Antibody Fv design against subunit S of a bacterial type I restriction-modification system

Target sequence, possibly a single domain of subunit S: MVTEKQIKRCNAQLLFASNIRRIRLEKGFTQERVAELADLHTNYVSSVERGERNISICNIERIAFALDVPMSRLLEAV

Starting Fv, numbered sequentially along each chain: VH: EVKLVESGPELKKPGETVKISCKASGFTSTKATMNWVKQAPGKGLKWMGWIFISDGKPTYADDFKGRFAFSLETSASTAYLQINNLKNEDTATYFCARRGYGPNRKIYWGQGTTLTVSS VL: DIVMTQAPATLSVTPGDRVSLSCRASQSIKTYLYWYQQKSHESPRLLLKYASTPLSGIPSRFSGSGSGSDFTLTINSVEPEDVGMYYCQNTATAIHTFGGGTKLEIK

Backbone model:
């Protein structure tokens, strides 16, 4: 049974959350480092990684820069 | 104008210590890394590691764990590369390179500092 | 650390030639690779990021291809000013190793 919060989470939010966590760990960054390089709050990055945010396209660009990957990589199916 | 200016050439003897500086000017943020790159004469580029400007926490490539130390001036406008117990194979040009968030999301390179270590 | 291997060590060409420079990673780095040009007595210049994405101002004769562990920098029609060293760099992990470089020269 999907909760109201889970219904508000589209597959893209969950895919994005999984992708940034995986890439962040591969690159050896903490959430704090990603937030710093993206000029975002650490709590924002942590909530994105939990799949709790419908992230804006501009913030996708910020996180892609912080992780040093193309934006498209963050939305790829695994 | 955004730029990185490294300290001048160094001539040293084995066993001595050197401290190379890289002064960043025109940058509006400390949300960046400063990278150090070694290039021995006639050889390729070797990535030595980086330091986060915001808190001075370094990461070193395996070959540069030991005699090499990255640090920052208190103001964080200047980054330092210190090499202790110098050896002949430390003879090289050392570049700093900065990558950071902001309108100028480019990698900026210093001009290089030539270090010669000889008896 | 990921080892980056470049070949050939030296490439001697005639202006107008189409040339390819090889870079191989010791394990998959997907597309997390930079290509640099370094002319004599200069700092390195970033040509391509993510294996194939040119930076602003890079001549269209430069292109990159490959993913995983095998990568190619192609210069479609070499010009005399392209003489110099070319380096690939892994950016897939916390340690950003360079390849050994390829020297491009005009014969």
């Amino acid at each position: 049974m999907v909760t109201e919060k889970q219904i508000k989470r589209c597959n893209a939010q969950l895919l994005f959350a999984s992708n940034i966590r995986r890439i962040r760990l591969e690159k050896g960054f903490t959430q704090e480092r990603v937030a710093e390089l993206a000029d975002l709050h650490t709590n924002y990055v942590s909530s994105v990684e939990r799949g709790e945010r419908n992230i804006s396209i501009c913030n996708i660009e910020r996180i892609a820069f912080a992780l040093d990957v193309p934006m498209s990589r963050l939305l790829e199916a695994v | 104008e955004v730029k990185l200016v490294e300290s001048g050439p160094e001539l040293k003897k084995p066993g001595e210590t050197v401290k190379i500086s890289c002064k960043a000017s025109g940058f509006t943020s400390t949300k960046a890394t400063m990278n150090w790159v070694k290039q021995a004469p006639g050889k390729g580029l070797k990535w030595m590691g980086w330091i986060f400007i915001s808190d001075g926490k370094p990461t070193y490539a395996d070959d540069f764990k030991g005699r090499f130390a990255f640090s920052l001036e208190t103001s964080a406008s200047t980054a330092y590369l210190q090499i202790n117990n110098l050896k002949n194979e430390d003879t090289a040009t050392y570049f700093c390179a900065r990558r950071g968030y902001g309108p100028n999301r480019k990698i900026y390179w210093g001009q290089g500092t030539t270090l010669t270590v000889s008896s | 650390d990921i080892v980056m291997t470049q070949a050939p060590a030296t490439l001697s060409v005639t202006p107008g030639d189409r040339v390819s420079l090889s870079c191989r990673a010791s394990q998959s780095i997907k597309t997390y690779l930079y290509w640099y040009q370094q002319k004599s007595h200069e700092s390195p210049r970033l040509l391509l990021k993510y294996a194939s994405t040119p930076l602003s101002g890079i001549p269209s004769r430069f292109s990159g291809s490959g993913s995983g562990s095998d990568f190619t920098l192609t210069i479609n029609s070499v010009e005399p000013e392209d003489v110099g060293m070319y380096y690939c760099q892994n950016t897939a992990t916390a340690i950003h190793t360079f390849g050994g470089g390829t020297k491009l020269e005009i014969k």

All structures and binding effects described here are computed predictions, and none is an experimental measurement.

1. The substitution VH S54N changes a CDR-H2 serine that hydrogen bonds to target Glu36. Computed binding goes down sharply, and the starting design remains the parent sequence. The variant cannot be placed on the target with confidence, so its contacts are unknown. Asparagine can also donate hydrogen bonds, but its longer side chain may not fit the spacing that suits a serine hydroxyl.

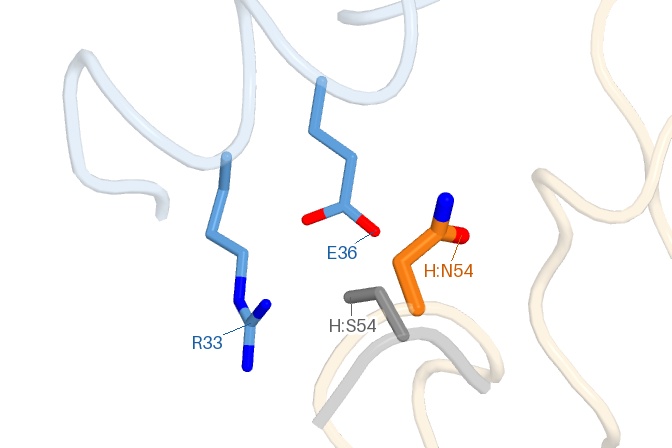
VH S54N overlaid on the parent pose near target Arg33 and Glu36, with the old side chain gray, the new one orange and target residues blue. In every panel, a dashed line is a polar contact in that particular model; the discussion ignores those that don't recur across predictions.

2. Next door, VH D55W replaces an aspartate that forms a salt bridge with target Arg33. The modelled interface deteriorates badly, and the substitution is discarded. No reliable pose emerges. Tryptophan removes the negative charge and adds a bulky ring, and this variant alone cannot separate the two effects.

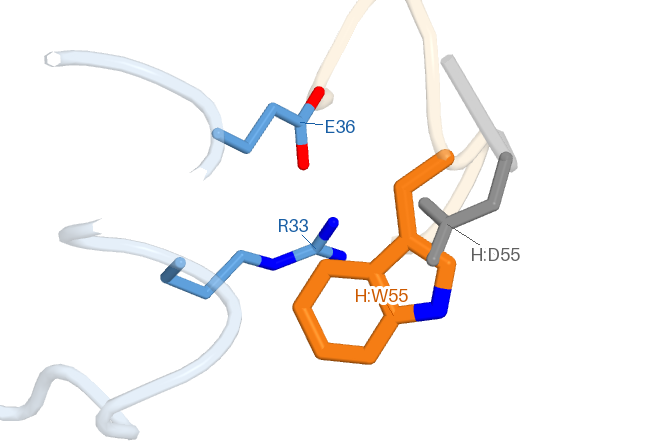
VH D55W overlaid on the parent pose, with target Arg33 and Glu36.

3. VH F52Y adds a hydroxyl to a CDR-H2 ring that rests against target Phe29, Arg33 and Leu37. This is expected to reduce affinity greatly, so phenylalanine stays. The position of the variant on the target is uncertain. A plausible reading is that the ring occupies a close-fitting, largely nonpolar site that accommodates a polar tip poorly.

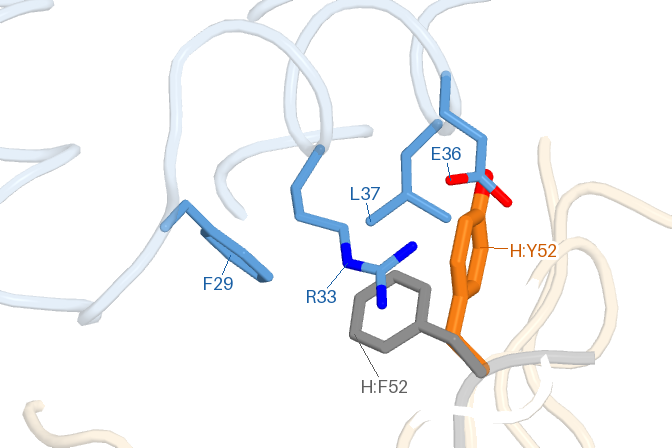
VH F52Y overlaid on the parent pose, with target Phe29, Arg33, Glu36 and Leu37.

4. In CDR-H3, VH Y101G removes a side chain that lies against target Asp39, Arg62 and Phe65. Computed binding is essentially unchanged, and the parent sequence is retained. Gly101 only grazes Phe65. VH Arg99 also stops packing against target Asp68, and VL Tyr50 loses its hydrogen bond to the backbone of target Val69. The contacts do not explain why these losses cost so little, but the result cautions against assuming that a large interface residue is essential.

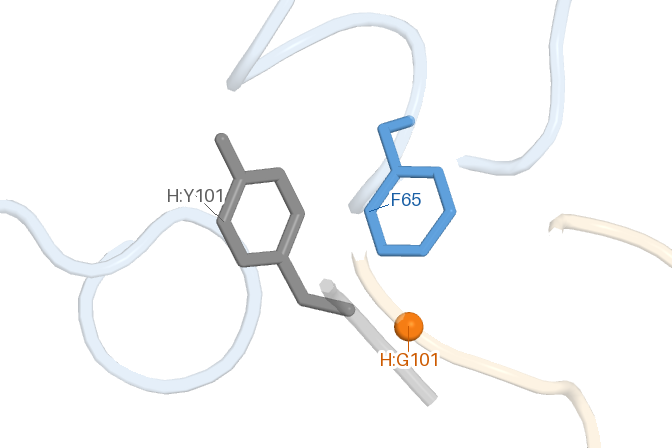
VH Y101G beside target Phe65, with the parent overlaid on the variant's pose.

5. VL K30S shortens a CDR-L1 lysine that forms a salt bridge with target Glu26 but also sits near the positively charged target Arg22. The modelled interface improves, and this variant becomes the parent sequence. Ser30 hydrogen bonds to target Arg73. Relief of charge repulsion, together with the new bond, probably outweighs the lost salt bridge. An ion pair has to be judged alongside the other charges around it.

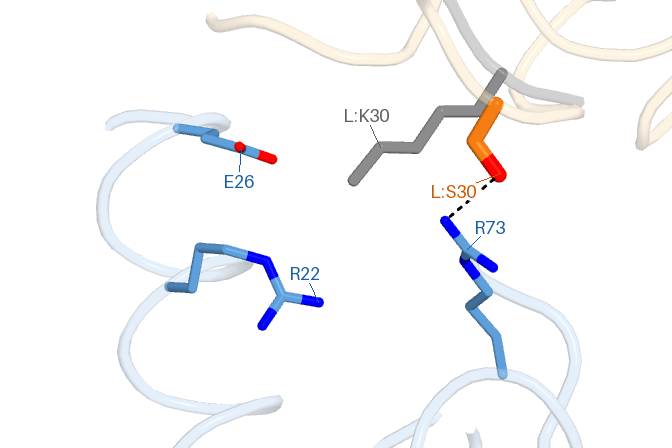
VL K30S with target Arg22, Glu26 and Arg73.

6. VH G102D puts an acidic side chain on a CDR-H3 glycine that only brushes target Phe65. Computed binding falls steeply, and glycine is kept. Asp102 finds no stable partner, while VH Tyr101 loses the contact it now has with target Leu37, and VL Tyr32 no longer packs against target Arg73. Glycine permits backbone angles that other residues disfavor, so the substitution may distort the loop and shift the Fv.

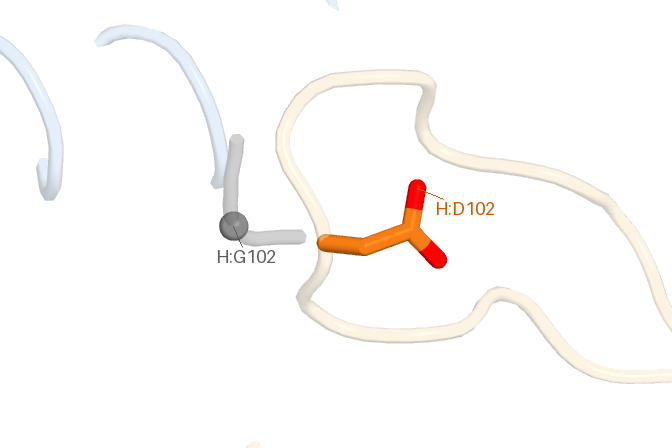
VH G102D with the parent overlaid on the variant's pose and no target residue near enough to draw.

7. VH F52Y is now made in the parent sequence carrying VL Ser30, where Phe52 still contacts target Phe29, Arg33 and Leu37. A large reduction in affinity is predicted, and the variant is dropped. Tyr52 hydrogen bonds to the Leu37 backbone and lies against Leu37 and target Phe65, having left Phe29 and Arg33. VH Arg105 gains a hydrogen bond to the backbone of target Ala64, but VH Tyr101 loses Leu37, and VH Asp55 comes near the like-charged target Glu36. The hydroxyl seems to find a partner only at the price of a less favorable arrangement.

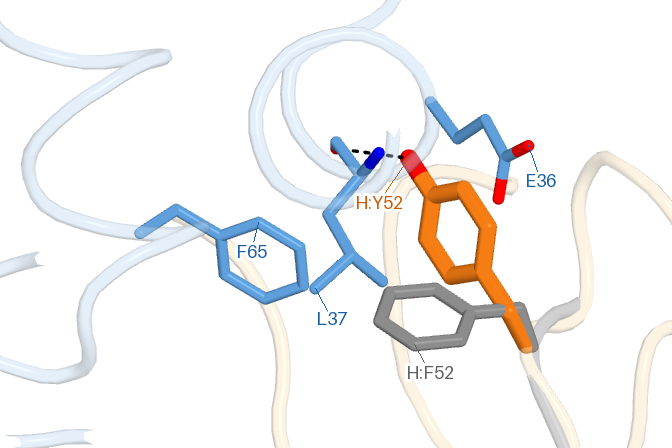
VH F52Y with target Glu36, Leu37 and Phe65, the parent overlaid on the variant's pose.

8. VH D55N swaps the aspartate paired with target Arg33 for its neutral amide. Computed binding drops a long way, and Asp55 is retained. The model gives no dependable placement. Because asparagine is nearly the same size as aspartate, the result points to the missing charge, which could also account for the tryptophan result.

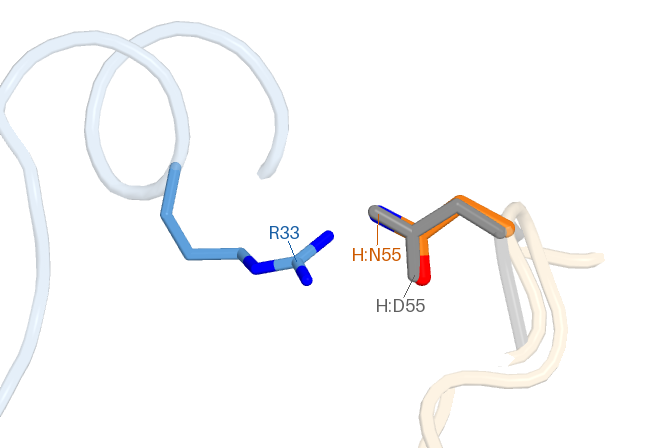
VH D55N overlaid on the parent pose, with target Arg33.

9. In CDR-H1, VH K31M replaces a lysine that lies along target Leu37 and Asp39 and forms a salt bridge with the latter. The modelled interface deteriorates severely, leaving the parent sequence as it is. The variant has no well-defined pose. Methionine keeps a long, flexible chain but lacks the ammonium group, which suggests that the charge facing Asp39 matters.

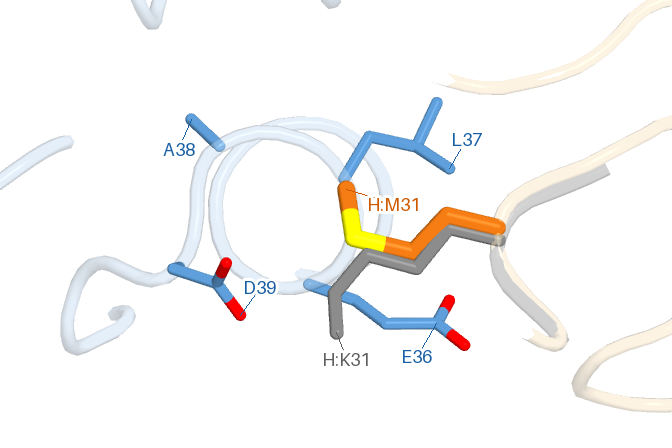
VH K31M overlaid on the parent pose, with target Glu36, Leu37, Ala38 and Asp39.

10. VH R99K exchanges one basic residue for another in CDR-H3, where the arginine packs against target Asp68 and forms a salt bridge with it. The substitution is expected to enhance affinity and joins VL K30S in the parent sequence. Lys99 makes the same kinds of contact with the same partner, so the contacts do not account for the gain. Its smaller charged group may simply fit more easily.

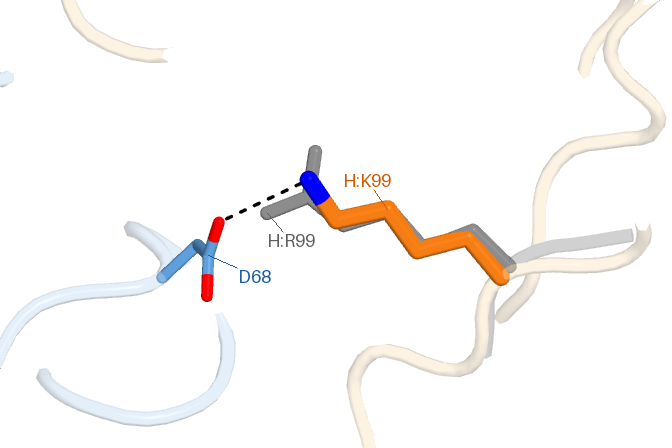
VH R99K with target Asp68.

11. Further along CDR-H3, VH R105I replaces an arginine that leans on target Phe65. Computed binding holds about level, and the substitution is not adopted. Ile105 makes only a glancing contact with target Asp68, while VH Pro103 settles against Phe65 and VL Tyr32 reaches target Pro70. These contacts may compensate, and a positive charge appears unnecessary at this position.

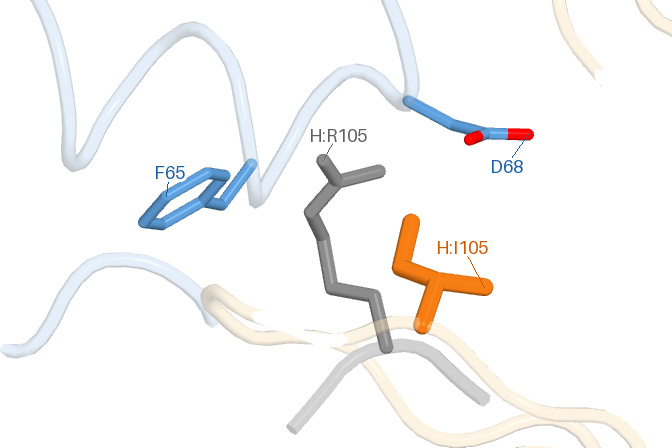
VH R105I with target Phe65 and Asp68.

12. VH F52Y is made with both VL Ser30 and VH Lys99 present, and the original ring still sits against target Phe29, Arg33 and Leu37. The modelled interface is much poorer, so Phe52 remains. No trustworthy pose is obtained. The agreement across different parent sequences suggests that the difficulty with the hydroxyl is local to this site.

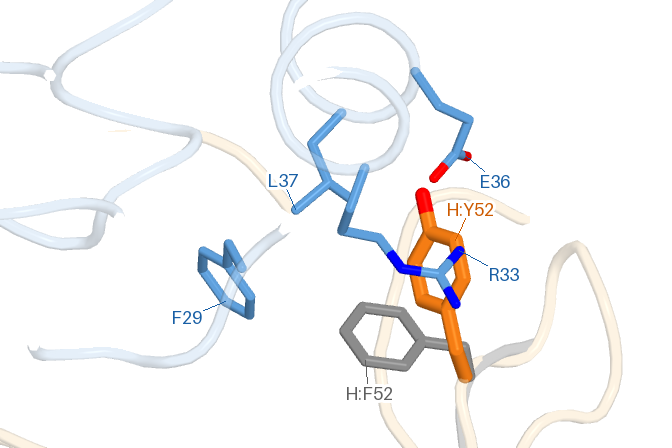
VH F52Y overlaid on the current parent pose, with target Phe29, Arg33, Glu36 and Leu37.

13. VH P103A replaces a CDR-H3 proline that makes only light contact with target Phe65. Little change in affinity is expected, and the parent sequence keeps its proline. Ala103 has no persistent contact with the target. Neither the ring's light touch nor its restraint on the backbone seems to contribute much.

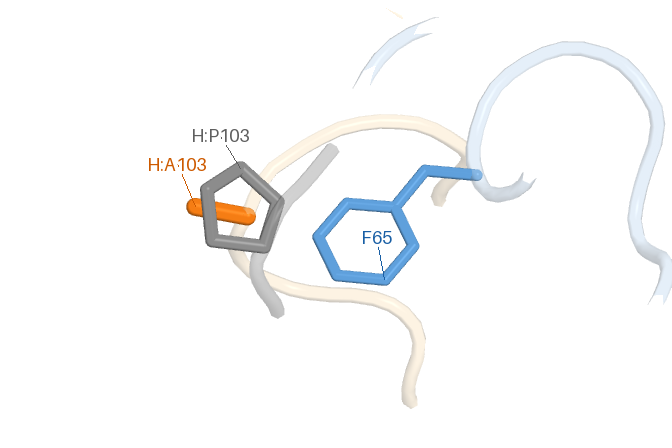
VH P103A with target Phe65.

14. VH D55T places a small, branched, hydroxyl-bearing residue where aspartate forms the salt bridge to target Arg33. Computed binding goes down markedly, and the variant is set aside. Its pose is unreliable. Tryptophan, asparagine and threonine differ widely in shape but are all neutral, so the lost ion pair is the simplest shared explanation.

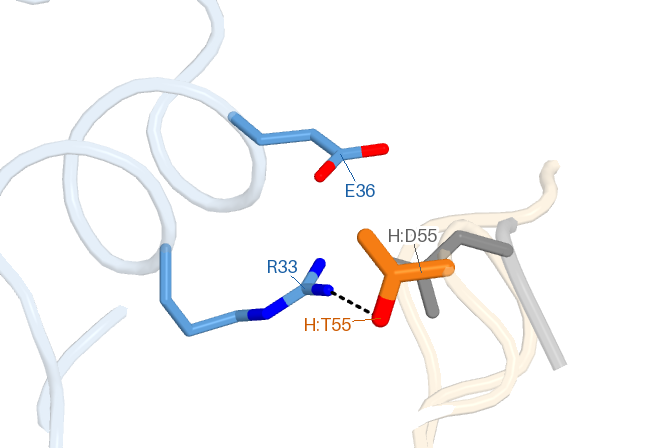
VH D55T with target Arg33 and Glu36.

15. VH F52L offers an aliphatic side chain in place of the ring that contacts target Phe29, Arg33 and Leu37. This is expected to reduce affinity heavily and is not carried forward. The model cannot settle on a convincing pose. Hydrophobicity alone appears insufficient, since the smaller, branched leucine probably cannot reproduce the broad, flat face of phenylalanine.

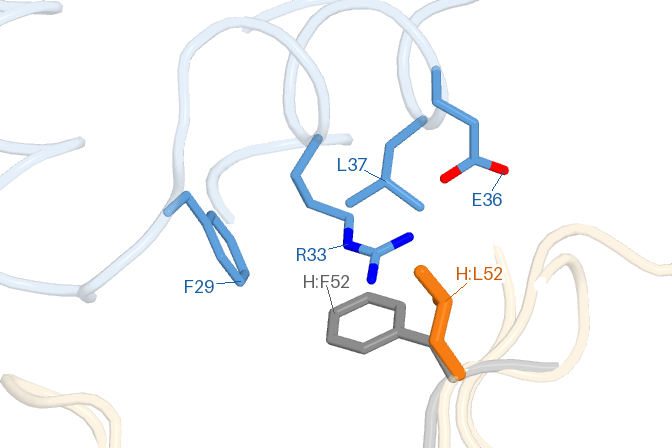
VH F52L overlaid on the parent pose, with target Phe29, Arg33, Glu36 and Leu37.

16. In CDR-L1, VL Y32D replaces a tyrosine that rests on target Val69 and Arg73. Computed binding goes up, and the variant becomes the parent sequence. Asp32 forms salt bridges with target Lys27 and Arg73, and VH Pro103 packs more fully against target Phe65. A carboxylate probably complements this basic patch better than an aromatic ring does, in keeping with the earlier gain from removing the nearby VL Lys30.

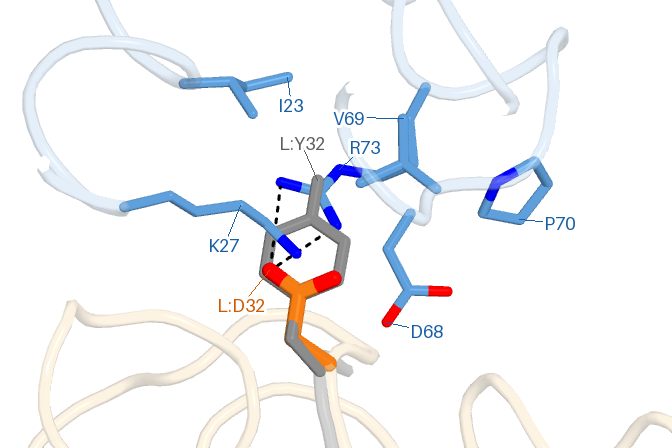
VL Y32D with target Ile23, Lys27, Asp68, Val69, Pro70 and Arg73.

17. VH F52D introduces a carboxylate where phenylalanine lies against target Phe29, Leu37 and the positively charged Arg33. The modelled interface deteriorates greatly, and the parent sequence stands. Asp52 does form a salt bridge with Arg33, and VH Arg105 gains contact with target Asp68. However, the ring's packing is gone, and packing is also lost between VH Trp50 and Phe29, VH Lys31 and target Asp39, and VH Lys99 and Asp68. Taken with tyrosine and leucine, this suggests that the site needs the shape and nonpolar character of phenylalanine, for which an ion pair is no replacement.

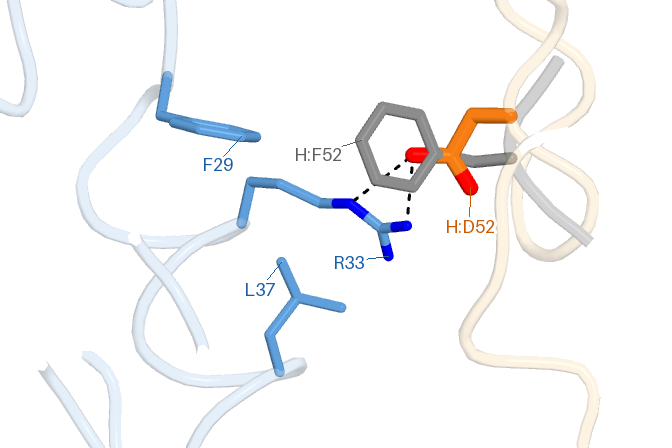
VH F52D with target Phe29, Arg33 and Leu37.

18. In CDR-L3, VL T93Q lengthens a residue that just reaches target Glu26 and Lys27. Computed binding stays much the same, and threonine is kept. Gln93 touches the same residues just as lightly. The position probably lies at the rim of the interface, where a longer polar side chain can remain in solvent.

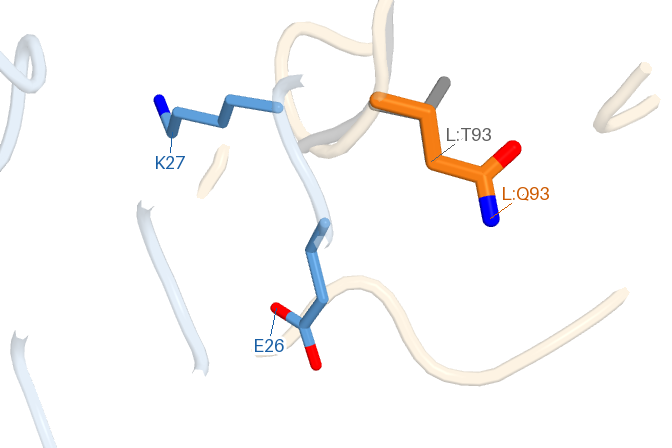
VL T93Q with target Glu26 and Lys27.

The best design is variant 16, which combines VL K30S + VH R99K + VL Y32D. Its predicted binding is far better than that of the starting design, and its interface is modelled with confidence.

Final sequence: VH: EVKLVESGPELKKPGETVKISCKASGFTSTKATMNWVKQAPGKGLKWMGWIFISDGKPTYADDFKGRFAFSLETSASTAYLQINNLKNEDTATYFCARKGYGPNRKIYWGQGTTLTVSS VL: DIVMTQAPATLSVTPGDRVSLSCRASQSISTDLYWYQQKSHESPRLLLKYASTPLSGIPSRFSGSGSGSDFTLTINSVEPEDVGMYYCQNTATAIHTFGGGTKLEIK

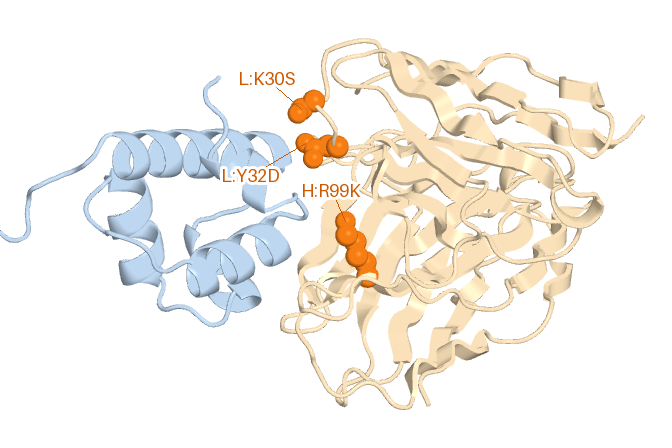
The whole final complex, with the target pale blue, the binder pale orange and the side chains that differ from the start as orange spheres.

The predictions favor a binder that covers target Phe29, Arg33 and Leu37 with phenylalanine at VH 52, flanked by VH Trp50 on Phe29. Around this nonpolar core they favor matched polar partners: aspartate at VH 55 for the helical target residue Arg33, a small serine at VH 54 for Arg33 and Glu36, and lysine at VH 31 for target Asp39.

At target Asp68, which lies in a loop, lysine is preferred to arginine at VH 99. VL Tyr34 and Tyr50 also hydrogen bond to Asp68, and the VL Thr91 backbone bonds to target Lys27, although these positions and VH Trp50 are untested. The basic patch around target Lys27 and Arg73 favors aspartate at VL 32 and a small, neutral serine at VL 30.

VH 101, 103 and 105 and VL 93 each tolerate the substitution tried, without a predicted gain. The predictions argue against tyrosine, leucine or aspartate at VH 52, neutral residues at VH 31 or 55, asparagine at VH 54, aspartate in place of VH Gly102, and a positive charge at VL 30 near target Arg22.